# Minibinder design against a UVR domain-containing protein

A phenylalanine on the target, a UVR domain-containing protein from a Verrucomicrobiota bacterium, meets both helix 1 and helix 3 of an 86-residue starting minibinder. Around it lies a largely hydrophobic surface with charged edges.

Target: MRGAATGGNPILSLSLFQINDFEGVVRDTQRNLDLFTFVNEHTDREDFSWGLQQFRPYVLMMNTRAKASISLAQGKFADAIVEIERGREAIVDFLQQSNFPELVSKSAEIAFLDEWLEEVRAKRPLSKLEIMQREMETAIAKELYERAAELRDAIKLLKTQKQV

Starting binder: GLSKKELIDLFLERLVYYLNRAQAVAATDPEKFLEVYREAKAELKEIAKKVNPDNPELLKNFAYVLFRVIREKNGIPPTEEELADE

Predicted structure:
Amino acid sequence: MRGAATGGNPILSLSLFQINDFEGVVRDTQRNLDLFTFVNEHTDREDFSWGLQQFRPYVLMMNTRAKASISLAQGKFADAIVEIERGREAIVDFLQQSNFPELVSKSAEIAFLDEWLEEVRAKRPLSKLEIMQREMETAIAKELYERAAELRDAIKLLKTQKQV
Amino acid sequence: GLSKKELIDLFLERLVYYLNRAQAVAATDPEKFLEVYREAKAELKEIAKKVNPDNPELLKNFAYVLFRVIREKNGIPPTEEELADE
Repeated sequence: MRGAATGGNPILSLSLFQINDFEGVVRDTQRNLDLFTFVNEHTDREDFSWGLQQFRPYVLMMNTRAKASISLAQGKFADAIVEIERGREAIVDFLQQSNFPELVSKSAEIAFLDEWLEEVRAKRPLSKLEIMQREMETAIAKELYERAAELRDAIKLLKTQKQV
Repeated sequence: GLSKKELIDLFLERLVYYLNRAQAVAATDPEKFLEVYREAKAELKEIAKKVNPDNPELLKNFAYVLFRVIREKNGIPPTEEELADE
């Protein structure tokens, strides 16, 4: 379950993230994200706006890593995927609205989240329903129509049970 | 006296100044990074107290996290002092 991105520095990994205090990381990074918003509302000094806001993508990435790591520790792959997608979108939206939208294609933070998202998606266990749907498609492709009908009926029954 | 808004603006101006200095040296001179961090800590702490004497920690923590970002992006290990500040 470990996120591979400790940065390769064991001392930096002794922070809240190294000791798996993901809730602490969420709390601390969320506080900083709120402060970025506060800064935007309280200063009209354009000459240092980017000097501060350029760090927002990294803080968003850390907030995302912590949230998704909590979900992965609970075996909730779908929730982790949603968290990673949300964090990625927040970074993209911020950069697109900034004076430097070209940074979207150059962001190490986006690149990290995209790579991690692929890894999490590849490791996600298929649900029982998804496995049955794939087996039914395989049975149809092999012209095993009696088997396909059995899977179709089983899928329908499973969907009915989840609706209750 | 400066107004609260002017003090916040001063804090942010000085923070940007120190962050730029820290970024300029972080990749090649971690000892200089630490010196910049210490200078920033001393000055920004005093400004943060003037902004909110009862709770300067909000602005101080904002600054500390940004120095941590620079440190982590450049692979600089934290000192015991930096960990205690956090």

All structures and outcomes here come from predicting and scoring complexes, not from measurement. Each candidate edits the parent, the best binder so far, which is replaced only where stated.

## Around target F55 and F48

The first candidate carries I70Y, at a helix 3 isoleucine resting on target F55. It scores far below the parent. No reliable binding pose emerges, perhaps because the tyrosine ring is too bulky for this spot.

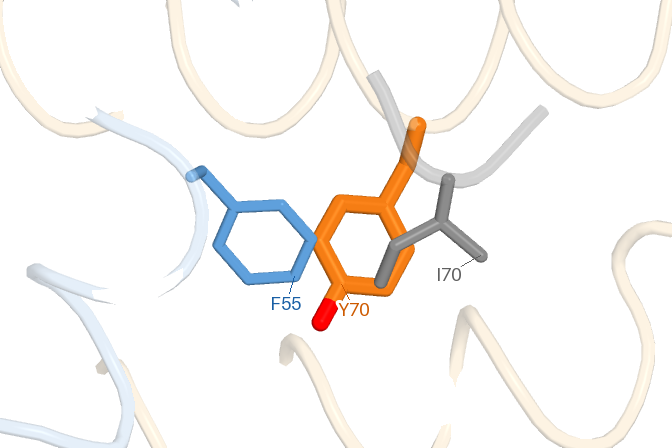
I70Y beside target F55, with the old side chain gray, the new one orange and target residues blue. Each close-up shows one of several predicted models, with close polar atoms joined by dashes; some don't hold up in repeat predictions, and the text doesn't count them.

V16F enlarges a helix 1 valine lying against target F48, G51 and L52. The modelled interface deteriorates. The ring reaches the same residues, but the binder shifts, and despite new contacts elsewhere its L15 leaves target L52. A compact side chain probably fits better.

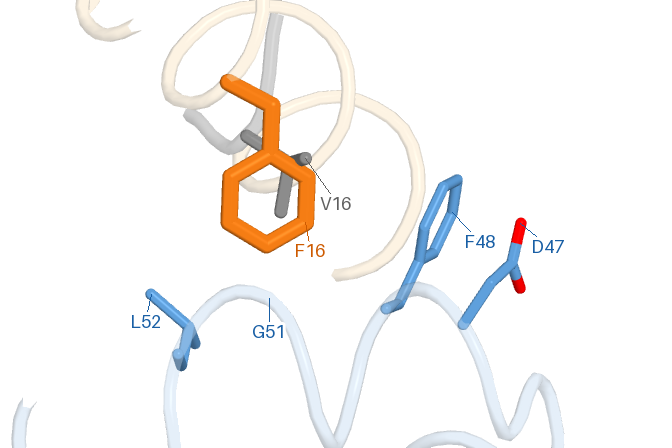
V16F with target D47, F48, G51 and L52.

D9E lengthens a helix 1 aspartate that only grazes target H42, T43 and F48. The candidate scores about level with the parent. The glutamate merely brushes T43, and binder V16 loses contact with target F48.

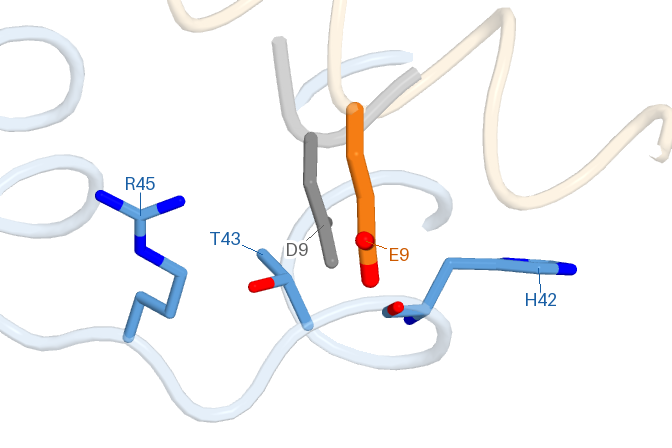
D9E with target H42, T43 and R45.

L19R replaces the helix 1 leucine touching target F55. It is far inferior by the score. The binder can no longer be placed with confidence, plausibly because a long, charged side chain is hard to bury in this hydrophobic patch.

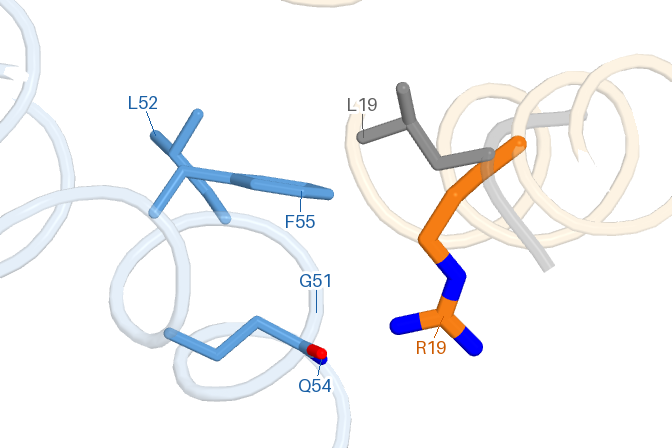
L19R with target G51, L52, Q54 and F55.

## Helix 3 and the surface around target L35

The next candidate pairs V36I, on helix 2 with no consistent target contact, with L58K, at a helix 3 leucine touching target L35. It scores above the parent and replaces it. Binder I36 stays off the interface, while K58 lies against target L35 and F38, probably using its hydrocarbon stem. Binder I8 and E72 gain packing against target H42 and Y58 respectively, and binder L19 leaves target F55. Neither edit can be credited alone.

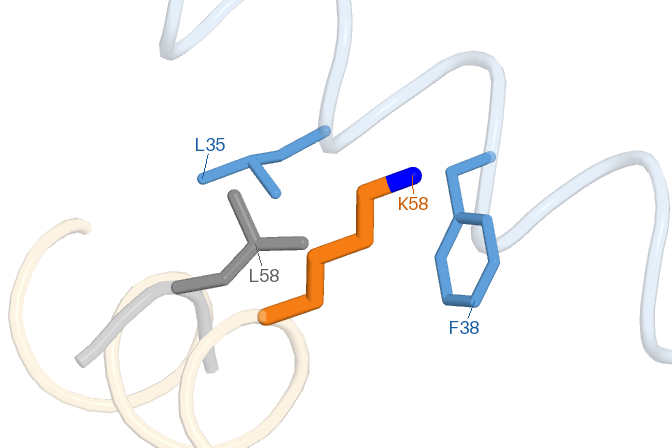
L58K with target L35 and F38.

N61E, L66V and K73M come together on helix 3. In the parent, N61 skims target R31 and L35, L66 touches target F36, L52 and F55, and K73 rests on target Y58 while forming a salt bridge with E109. The modelled interface improves, and all three edits carry forward.

Binder E61 now meets target R31 and L35, forming a salt bridge with R31. V66 retains target F36 and F55, M73 keeps target Y58 without the salt bridge, and binder E72 reaches target L14. Charge pairing or a closer fit could contribute, but their effects are not separated.

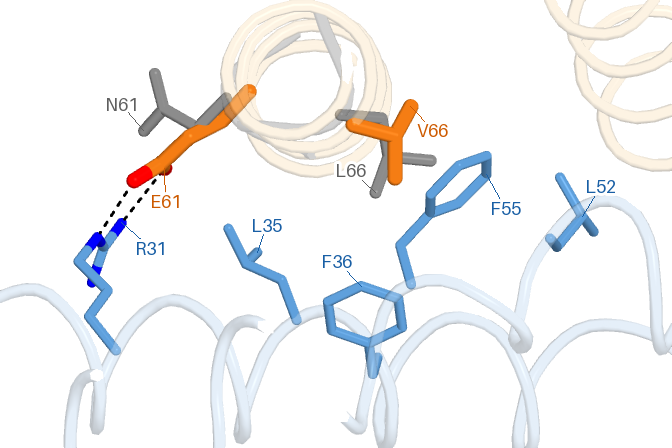
L66V and N61E with target R31, L35, F36, L52 and F55.

P56A replaces a proline early in helix 3 that has no lasting target contact. The candidate is superior by the score and becomes the parent. Alanine makes no steady contact either, so contacts do not explain the gain; an effect on the helix backbone is possible.

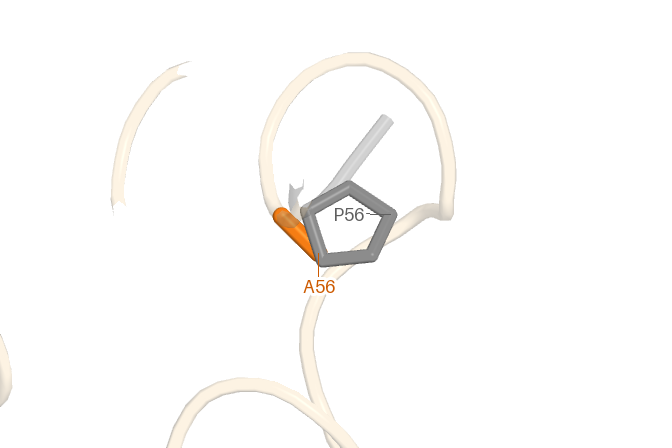
P56A, with the old binder laid onto the new pose and no target residue near enough to draw.

E61K reverses the charge of the glutamate that touches target L35 and pairs with R31. The score is essentially unchanged. Lysine keeps only L35, suggesting that the salt bridge is dispensable.

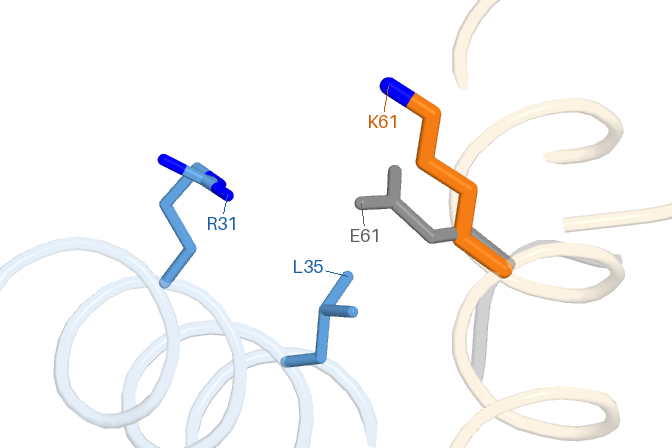
E61K with target R31 and L35.

A24E alters a helix 1 position off the interface, and N55D a helix 3 residue against target F38. Together they score on a par with the parent. Binder E24 finds no partner and D55 still meets target F38, so neither charge appears to add anything.

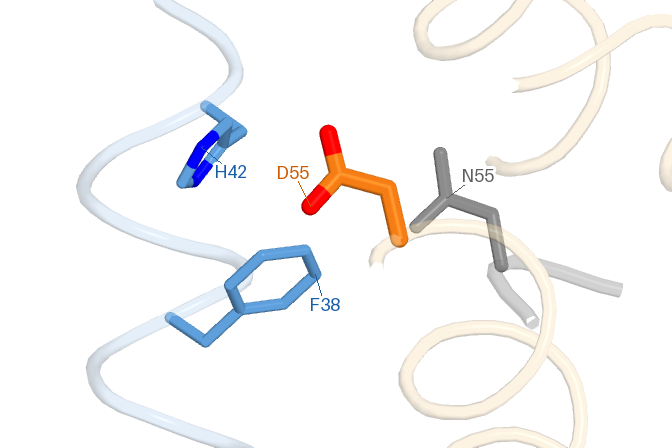
N55D with target F38 and H42.

## Target Y58, F36 and the N-terminal region

E61K returns alongside V69I and E72Q. In the parent, E61 contacts target R31 and L35, V69 sits on target F55 and Y58, and E72 touches target L14 and hydrogen-bonds to Y58. The modelled interface holds steady. Binder I69 additionally reaches target F36 and V59, whereas K61 loses target R31 and Q72 keeps only packing against target Y58. Gains and losses may cancel.

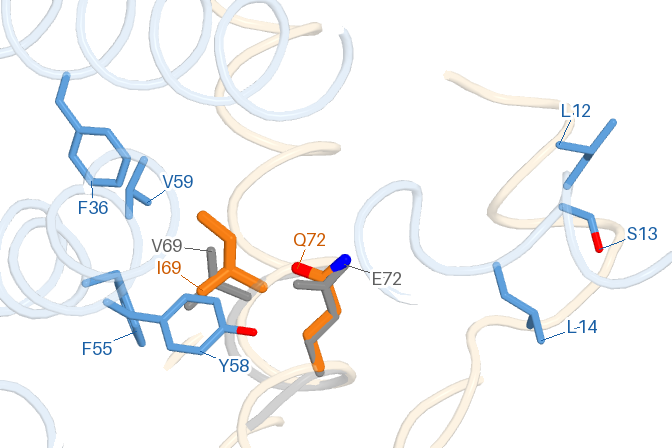
V69I and E72Q with target L14, F36, F55, Y58 and V59.

E72D shortens that same glutamate beside target L14 and Y58. It scores much like the parent. Aspartate touches both but drops the hydrogen bond, while binder E61 loses its packing against target R31 and binder R68 its salt bridge with target D28. These edge interactions seem to count for little.

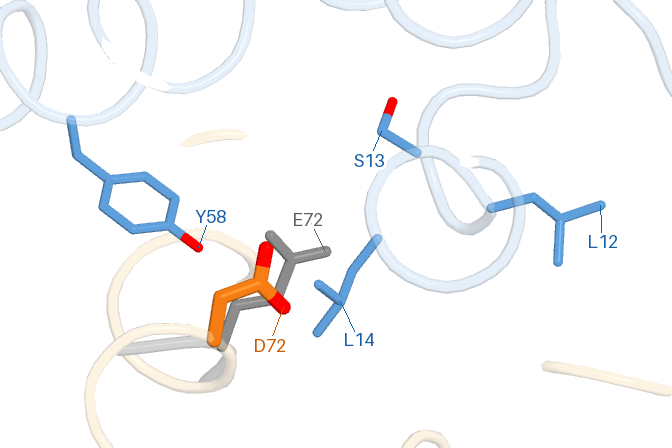
E72D with target L12, S13, L14 and Y58.

V66A trims a valine touching target F36 and F55, while R68K replaces a helix 3 arginine bonded to target S13 and D28. The score hardly moves. Alanine keeps only F55 and lysine has no regular partner, so both positions appear to have some latitude.

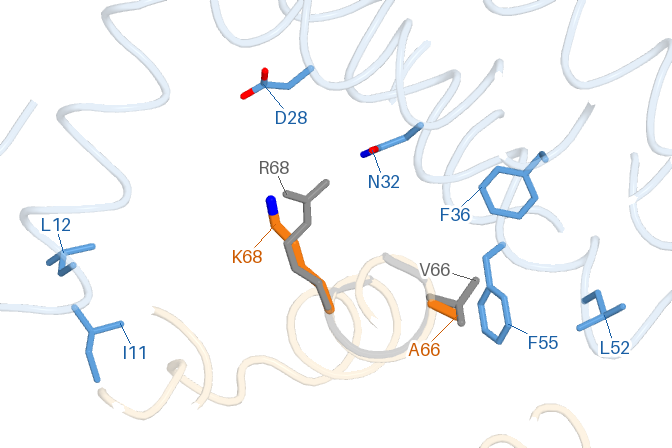
R68K and V66A with target D28, N32, F36, L52 and F55.

Another candidate combines I8V, F62H and P78E. Binder I8 touches target H42, F62 nestles among target L35, F36, V39 and L52, and the loop residue P78 grazes target N9. The result is inferior by the score. Valine keeps H42, histidine loses L52, and glutamate reaches target L14. A more polar ring in a hydrophobic pocket is a likely cause, though it is not tested alone.

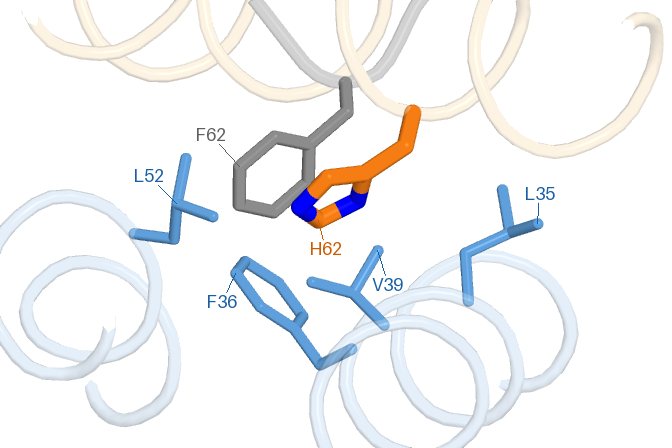
F62H with target L35, F36, V39 and L52.

R68K is next paired with P78I, changing the arginine at target S13 and D28 and the proline near target N9. The candidate roughly ties with the parent. Lysine again loses both partners and binder E61 stops packing against target R31, while isoleucine finds target I11 without net benefit.

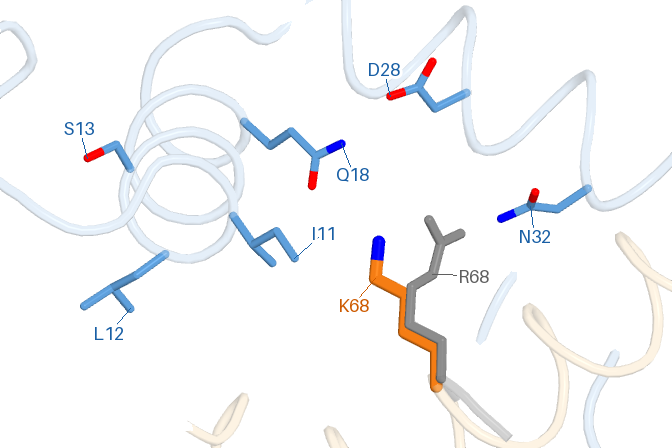
R68K with target I11, S13, D28 and N32.

E13K, V66P and E72R change the binder's contacts with target F48, with F36 and F55, and with L14 and Y58, respectively. The modelled interface deteriorates sharply. No dependable pose remains to inspect. Proline in the middle of helix 3 may disrupt it, although either charge reversal could share the blame.

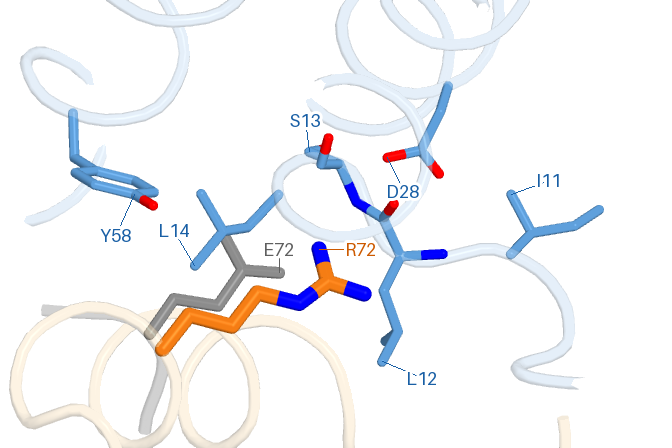
E72R, with the candidate laid onto the parent's pose, near target S13, L14, D28 and Y58.

## The rim and the patch around target L52

R71E reverses a helix 3 charge that has no stable target partner. It scores close to the parent. Glutamate also stays unengaged, but the pose shifts, removing binder E61's packing against target R31 and binder R68's salt bridge with target D28.

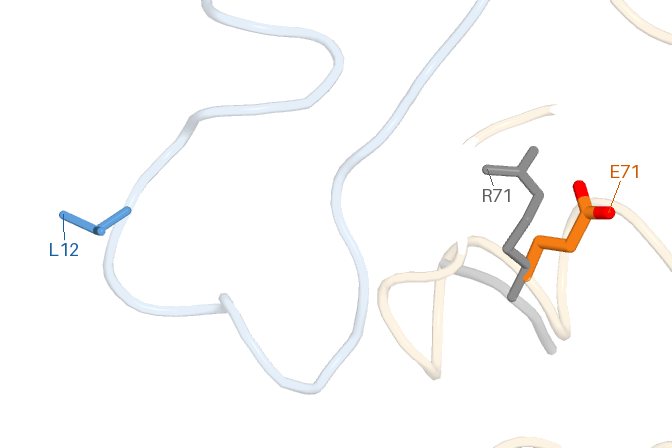
R71E near target L12.

L12D replaces a helix 1 leucine set among target V39, T43, F48 and L52, while E61L replaces the glutamate at target R31 and L35. The modelled interface fares about the same. Aspartate hydrogen-bonds to T43 and still touches L52, and the new leucine lies against R31 and L35. These contacts may offset the lost packing and salt bridge.

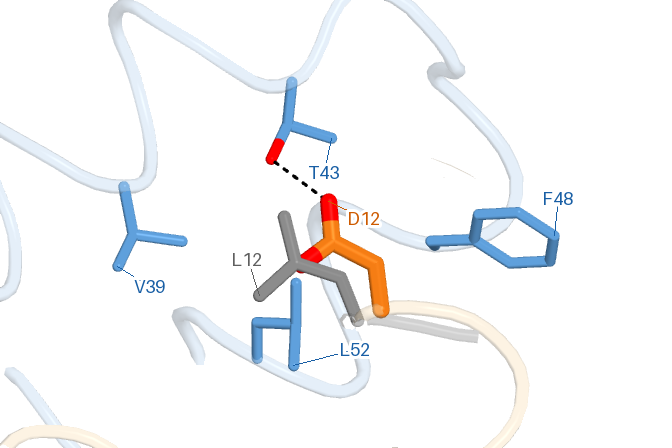
Binder edit L12D with target V39, T43, F48 and L52.

E13L, F62L and E80Y alter the glutamate on target F48, the phenylalanine among target L35, F36, V39 and L52, and a helix 4 residue outside the interface. The candidate scores below the parent. Binder L13 keeps target F48 and Y80 gains nothing, while L62 loses target L35 and L52. An underfilled pocket is plausible, but the other edits may contribute.

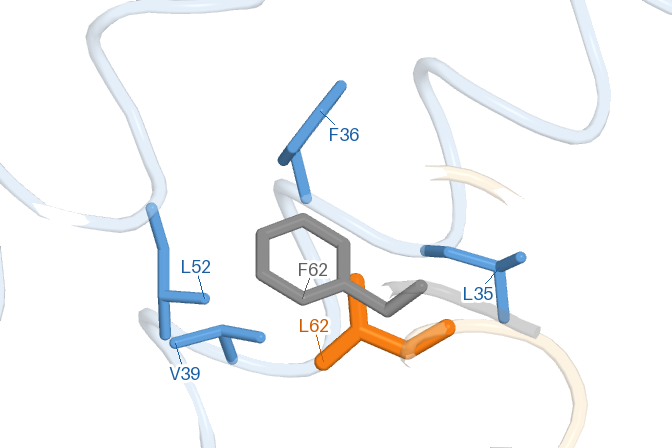
F62L with target L35, F36, V39 and L52.

## The whole interface

The best design is the candidate made by P56A, which also carries V36I, L58K, N61E, L66V and K73M. It scores far above the starting binder, and its interface is predicted with confidence.

Final binder: GLSKKELIDLFLERLVYYLNRAQAVAATDPEKFLEIYREAKAELKEIAKKVNPDNAEKLKEFAYVVFRVIREMNGIPPTEEELADE

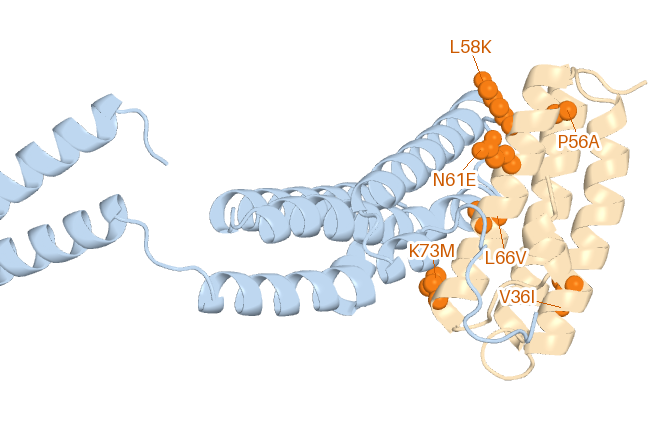
The final complex, with the target pale blue, the binder pale orange and side chains that differ from the start as orange spheres.

The predictions favor a mostly hydrophobic face on helices 1 and 3. Binder L12, L15 and V16 cover the area around target F48 and L52, while binder V66, V69, I70 and M73 line target F36, F55 and Y58. Compact valine is preferred to phenylalanine at binder position 16, and aliphatic residues suit 19 and 70. Phenylalanine appears best at 62, although that evidence comes from combined edits.

Alanine is favored over proline at 56, and lysine fits at 58. Position 66 accepts small nonpolar residues, and 12 tolerates aspartate, at least alongside E61L. The polar contacts at 61, 68 and 72 can be lost at little predicted cost. The predictions argue against bulky rings at 16 or 70, arginine at 19 and, less certainly, histidine or leucine at 62 and proline at 66.